Designing a minibinder for Escherichia coli protein uvp1

The target is the resolvase/invertase-type recombinase catalytic domain of uvp1.

Target sequence: MIIGYARKSTHLQDVTHQVDELTKAGCEQIYHEQISRGGSKRAKNGAPELENCLKALREGDTLVVWALDRLGGSLSQVITLLDDLKKRGITFIAIKDRIDTSAPVIGEIYTHLMAIFSNFERNRNIERTRSGLAAARARG

Starting binder sequence: EEEEFLEAIKAYFREEGLELNDPEARFAFYLLAAKAEQAEERGDEEATEEIERVFDSIFSFLARRQ

Folding the sequences together gives this model.
């Protein structure tokens, strides 16, 4: 199933444009955040339509957005979401950014860079364990 | 600059046997920047320094471009 998600920015007028592009991409259902009283001050922490969209997604589905920044207000939030989608077997497409995580090259980039950081974390954990043992021996 | 860094990323991955186009190189940059942001948000100076070393390693490929 191909599911779209749209979120207007403060300076972009037109969720309609996003919906049109998502429809052209073949989205069968499209979720979008509604404007609530008090604006979108909770967009970073409370995106209820994004939560509904993520609950509807199943392994083998595709999530389509217009651009990466429609998923969240920070790079950290977006990458955390992309990690979750990958673990769930869900393809992600950002039309404007021309990103498609089903493309083998995108998967290889992700795997290569994450392996570097995973190896760093493993080596750091070993070092911290060694330091803890040295401190314990010094007391004994 | 960003364009020079994207070319460095392409050269770096070419050594790994991957030919990246501009969107793919931007994605790689995006991942690196996101990891840096995550490390800064939690105040993890060791992780921040490691990410800087990764950026520096990629930049070294600027001298290897043909």
């Amino acid at each position: 199933m191909i599911i779209g998600y749209a979120r207007k920015s403060t300076h972009l007028q037109d969720v309609t444009h996003q919906v049109d592009e998502l429809t052209k991409a073949g989205c069968e259902q499209i979720y979008h955040e509604q404007i609530s009283r008090g604006g979108s001050k909770r967009a970073k922490n409370g995106a209820p339509e994004l939560e509904n969209c993520l609950k509807a997604l199943r392994e083998g589905d595709t999530l389509v957005v217009w651009a990466l920044d429609r998923l969240g207000g920070s790079l950290s939030q977006v990458i955390t979401l992309l990690d979750d989608l990958k673990k769930r077997g869900i393809t992600f497409i950002a039309i404007k950014d021309r990103i498609d995580t089903s493309a083998p090259v995108i998967g290889e980039i992700y795997t290569h860079l994450m392996a570097i950081f995973s190896n760093f974390e493993r080596n750091r954990n070993i070092e911290r364990t060694r330091s803890g043992l040295a401190a314990a021996r010094a007391r004994g | 600059e960003e364009e020079e860094f994207l070319e460095a990323i392409k050269a770096y991955f070419r050594e790994e046997g991957l030919e990246l186009n501009d969107p793919e190189a931007r994605f790689a940059f995006y991942l690196l920047a996101a990891k840096a942001e995550q490390a800064e948000e939690r105040g993890d100076e060791e992780a921040t320094e490691e990410i800087e070393r990764v950026f520096d390693s990629i930049f070294s490929f600027l001298a290897r471009r043909q």

All structures and binding outcomes here come from computed predictions, not measurements.

1. Problem: The starting binder is the first parent sequence. Its Pro23 touches target Arg98, Tyr30 meets target Leu68, Leu75, Val78 and Ile79, Leu32 meets target Leu113 and Phe117, and Val54 grazes target Ile116 and Phe117. Where does Pro23Ala + Tyr30Phe + Leu32Ile + Val54Leu stand relative to it? Solution: About level in predicted binding, so the parent stays. Leu54 packs more fully, but Ala23 only brushes the target, Phe30 loses target Ile79 and Ile32 loses target Phe117. Gains and losses may cancel.

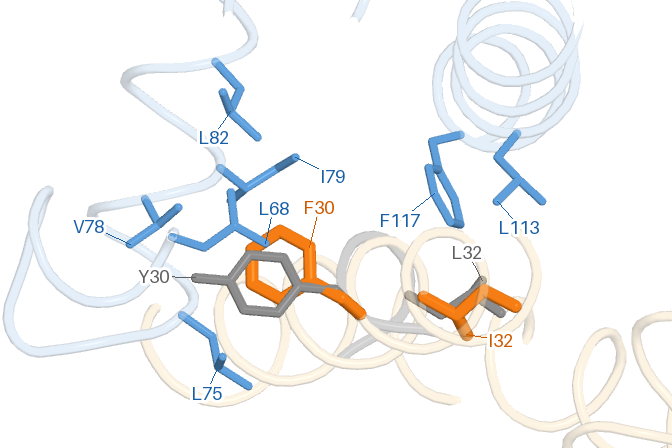
Tyr30Phe and Leu32Ile near target Leu75, Ile79 and Leu113, with old side chains gray, new ones orange and target residues blue. Dashes in these pictures mark polar contacts in a single prediction; the description keeps to bonds found in a majority of the models.

2. Problem: Binder Gln38, in helix 2, rests against target Ser76 and hydrogen-bonds to target Thr80. Would Gln38Thr hurt the binder's grip? Solution: Yes, it is predicted to weaken binding, and is dropped. Thr38 only skims target Ser76. Threonine can form hydrogen bonds, but is probably too short to make the one glutamine makes.

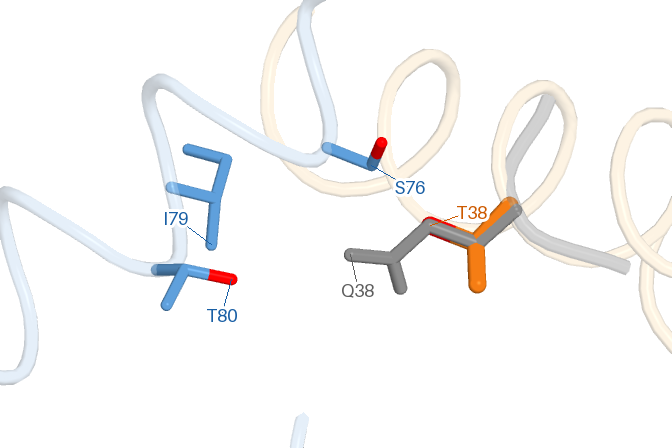
Gln38Thr beside target Ser76, Ile79 and Thr80.

3. Problem: In helix 2, binder Ala34 touches target Leu75 and Ile79, while Lys35 lies against target Met114 and Phe117. How does Ala34Phe + Lys35Phe stack up against the parent sequence? Solution: Behind it in predicted binding. The rings add target Ser76 and Leu113, respectively, but binder Tyr30 loses target Leu75 and Val78. The extra bulk may disturb neighboring packing, though neither replacement can be singled out.

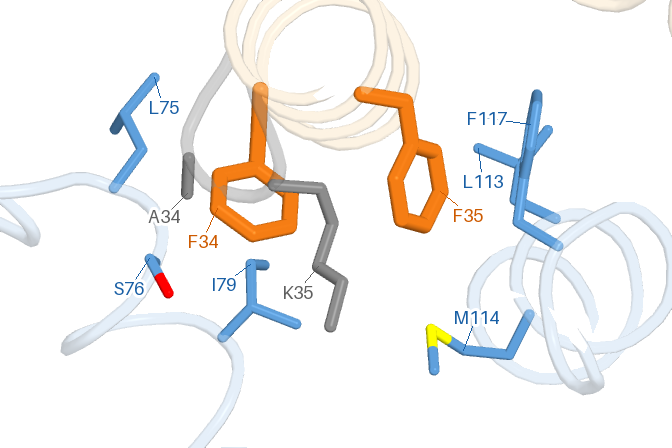
Ala34Phe and Lys35Phe with target Leu75, Ile79, Met114 and Phe117.

4. Problem: Binder Pro23 sits early in helix 2, against target Arg98. Would Pro23Asn disrupt binding? Solution: Yes, predicted binding falls sharply. No reliable bound arrangement emerges, so contacts cannot explain the loss. Proline may steady the start of the helix, although alanine is tolerated alongside other replacements in candidate 1.

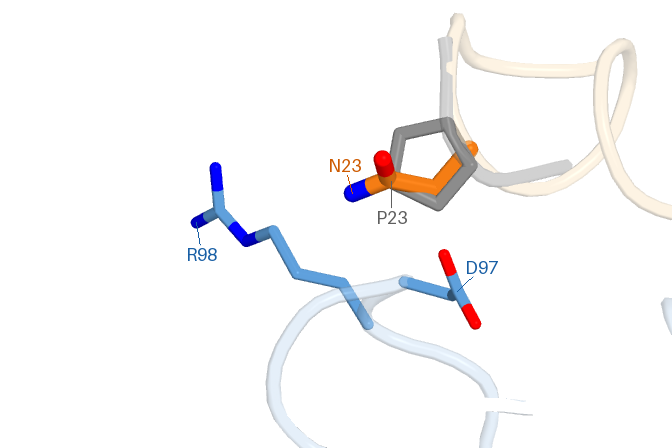
Pro23Asn near target Asp97 and Arg98, with the old binder overlaid on the new pose.

5. Problem: Binder Glu16, in helix 1, leans on target His112. Where does Glu16Ile stand relative to the parent sequence? Solution: Slightly ahead in predicted binding, and it becomes the parent. Ile16 keeps that contact, and binder Leu18 gains target Val105. A nonpolar side chain may suit the histidine ring a little better.

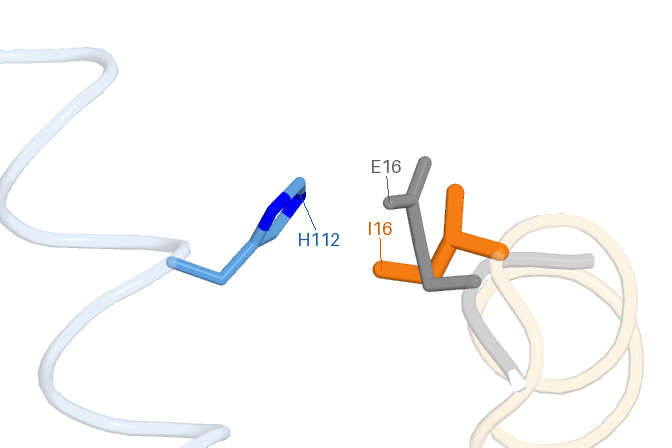
Glu16Ile beside target His112.

6. Problem: Binder Glu50, in helix 3, lies against target Phe120. Would Glu50Arg loosen the binder's hold? Solution: Yes, weaker binding is expected. Arg50 instead touches target Ile116 and hydrogen-bonds to the backbone of target Ser118 and Glu121. Distant contacts change too, with binder Tyr30 losing target Leu75, which suggests a less favorable seating of the whole binder.

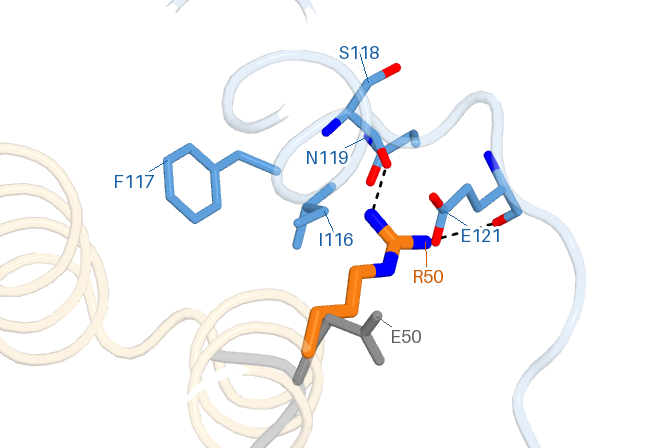
Glu50Arg near target Ile116, Ser118 and Glu121, with the old binder overlaid on the new pose.

7. Problem: Binder Ala33, in helix 2, just grazes target Leu75. How does Ala33Tyr compare with the parent sequence? Solution: It falls behind in modelled binding. Tyr33 makes no more than the same glancing contact, while binder Glu24 loses target Ile109 and Tyr30 loses target Val78. The ring seems to add bulk without useful packing.

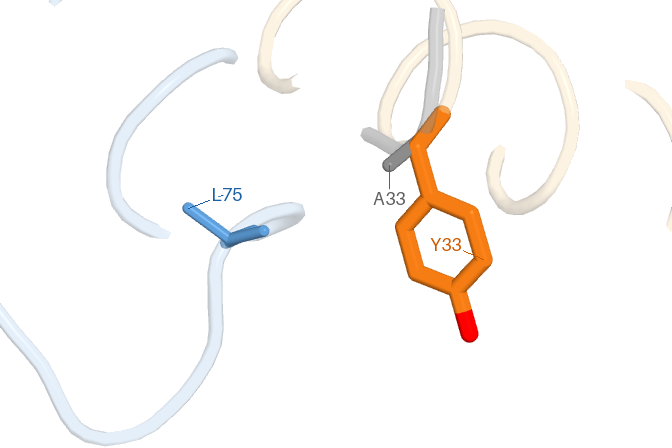
Ala33Tyr beside target Leu75.

8. Problem: Binder Ile16 rests on target His112. Would Ile16Thr disrupt binding? Solution: Yes, the predicted loss is large. Thr16 hardly reaches the histidine, and binder Tyr30 and Leu31 lose some hydrophobic contacts. Since both glutamate and isoleucine pack here, threonine's smaller size may matter more than its polarity.

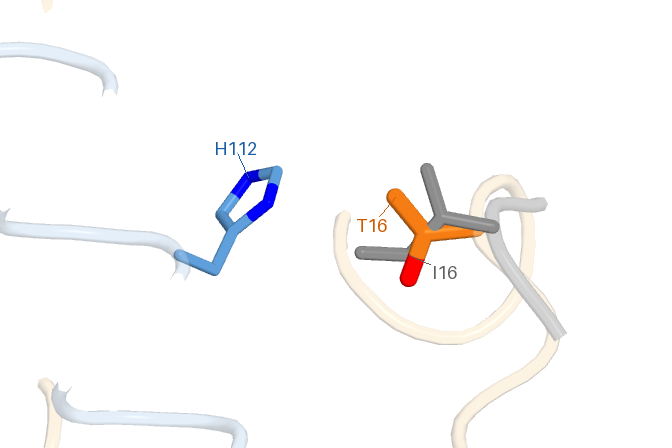
Ile16Thr beside target His112.

9. Problem: Binder Leu18, in a loop, touches target Val105 and Glu108, and Ile51, in helix 3, touches target Phe117. Where does Leu18Arg + Ile51Val stand? Solution: Behind the parent sequence in predicted binding. Arg18 keeps target Val105 and forms a salt bridge with target Glu108, and Val51 keeps its contact. Binder Arg42 loses its bridge to target Glu121, but the contacts give no clear cause. A new salt bridge evidently guarantees no gain.

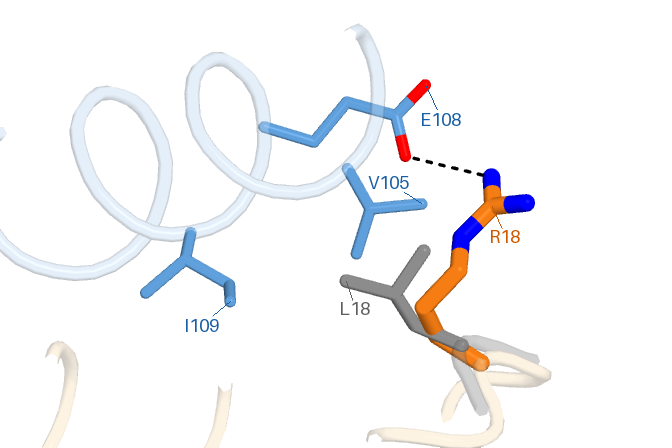
Leu18Arg with target Val105, Glu108 and Ile109.

10. Problem: Binder Lys10, in helix 1, has no lasting target contact, while Tyr30 meets target Leu68, Leu75 and Val78. Would Lys10Arg + Tyr30Phe hurt the grip? Solution: No, predicted binding improves, and both replacements join the parent sequence. Arg10 stays off the interface, while Phe30 adds target Ile79 and Leu82. Shedding the hydroxyl plausibly suits this hydrophobic patch, but the effect is not isolated, and candidate 1 carries Phe30 without an overall gain.

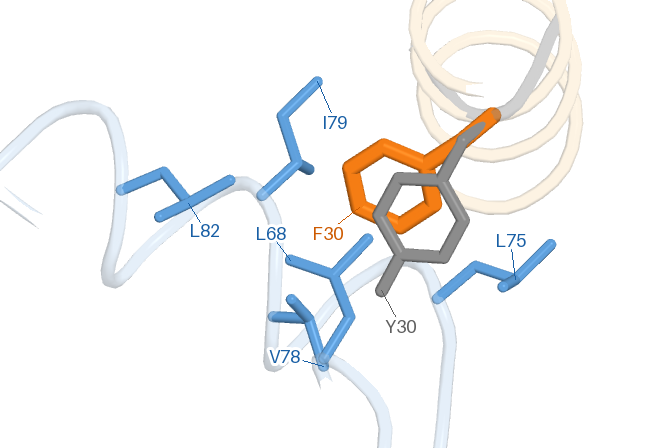
Tyr30Phe among target Leu68, Leu75, Val78, Ile79 and Leu82.

11. Problem: Binder Glu15, in helix 1, lacks a regular target partner, and Val54, in helix 3, touches target Phe117. How does Glu15Asp + Val54Leu stack up? Solution: Roughly level in predicted binding, so the parent sequence stays. Asp15 reaches target Arg139, and Leu54 keeps valine's partner. Binder Tyr12 trades packing on target His112 for target Ala138 and Arg139, perhaps an even exchange.

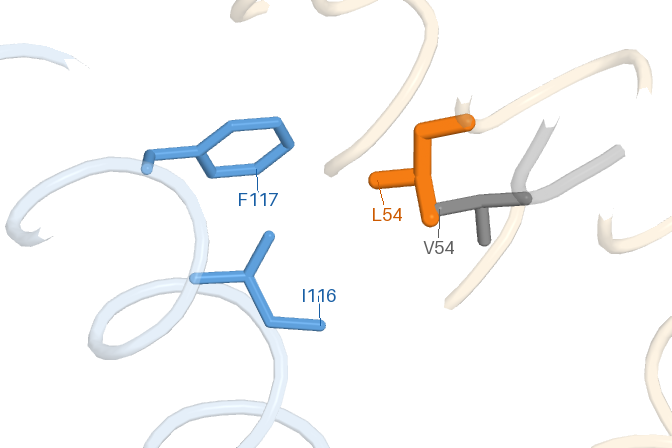
Val54Leu near target Ile116 and Phe117.

12. Problem: Binder Ile16 touches target His112 and Ile51 touches target Phe117, while binder Glu15 and Arg64, the latter in helix 3, make no persistent contact. Would Glu15Asp + Ile16Leu + Ile51Val + Arg64Ala disrupt binding? Solution: No, it enhances predicted binding, and all four carry forward. Leu16 and Val51 keep the same partners, Asp15 and Ala64 have none, and binder Glu50 gains target Phe117. Leucine's greater preference for helices may help, but the contacts explain little and no single replacement earns the credit.

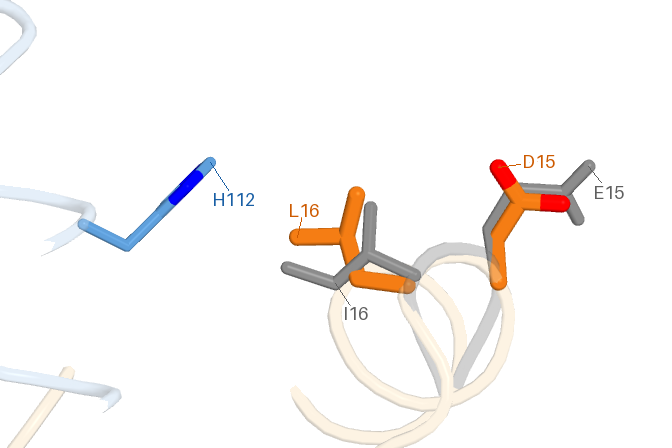
Ile16Leu and Glu15Asp with target His112.

13. Problem: In helix 2, binder Ala25 has no consistent target contact, while Phe27 nestles against target Ile99, Ile106 and Tyr110. Where does Ala25Val + Phe27Tyr stand? Solution: Behind the parent sequence in computed binding. Val25 gains no partner, Tyr27 swaps target Tyr110 for Ile109, and binder Phe30 loses target Leu68 and Leu82. The hydroxyl may fit poorly in these nonpolar surroundings, though valine could contribute.

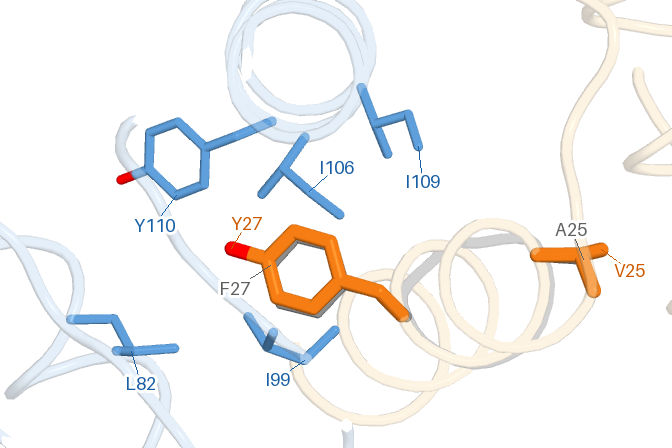
Phe27Tyr and Ala25Val with target Ile99, Ile106, Ile109 and Tyr110, the old binder overlaid on the new pose.

14. Problem: Binder Phe27 again starts against target Ile99, Ile106 and Tyr110, and binder Thr48, in helix 3, has no stable partner. Would Phe27Tyr + Thr48Gln hurt the grip? Solution: Yes, binding is predicted to weaken. Gln48 stays off the interface, Tyr27 makes the same swap, and binder Phe30 again loses target Leu82. The repetition points toward tyrosine, although it is never tested alone.

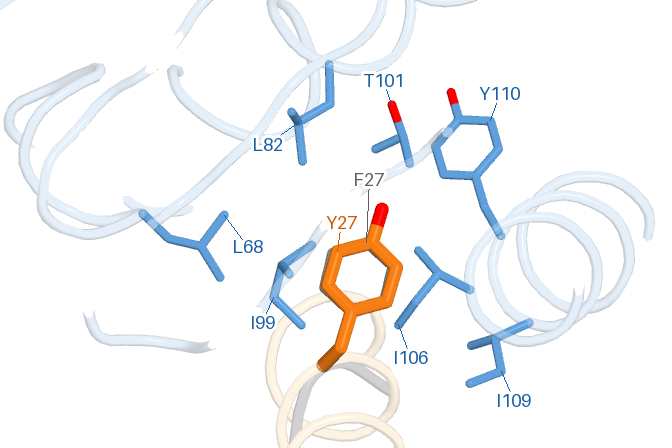
Phe27Tyr with target Leu82, Ile99, Ile106, Ile109 and Tyr110.

The best design is candidate 12, with a confidently modelled interface and far better predicted binding than the start. It carries Lys10Arg + Glu15Asp + Glu16Leu + Tyr30Phe + Ile51Val + Arg64Ala.

Final binder sequence: EEEEFLEAIRAYFRDLGLELNDPEARFAFFLLAAKAEQAEERGDEEATEEVERVFDSIFSFLAARQ

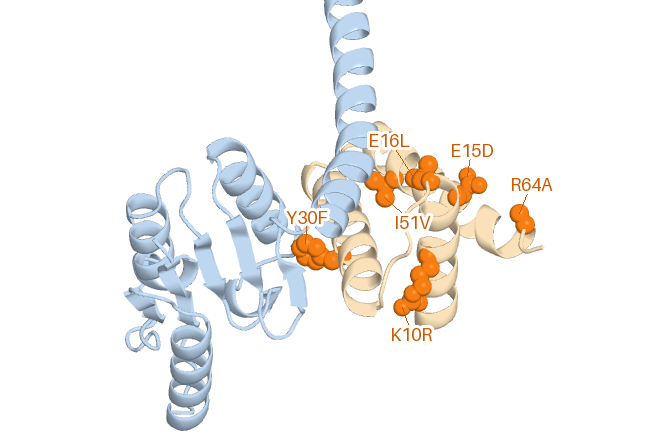
The final complex, with the target pale blue, the binder pale orange and side chains that differ from the start as orange spheres.

The predictions favor a hydrophobic face on binder helix 2: Phe27 against target Ile99, Ile106 and Tyr110, Phe30 against target Leu68, Leu75, Val78 and Leu82, and leucines 31 and 32 around target Leu113. Binder position 16 does best with a nonpolar side chain large enough to reach target His112, while valines at 51 and 54 suffice against target Phe117. The predictions also favor keeping binder Pro23 by target Arg98, Gln38 within bonding reach of target Thr80, and Glu50 by target Phe120. In the binder, they argue against threonine at 16 or 38, asparagine at 23, tyrosine at 33 and arginine at 50. Evidence from combined replacements also disfavors tyrosine at 27, paired phenylalanines at 34 and 35 and, less certainly, arginine at 18.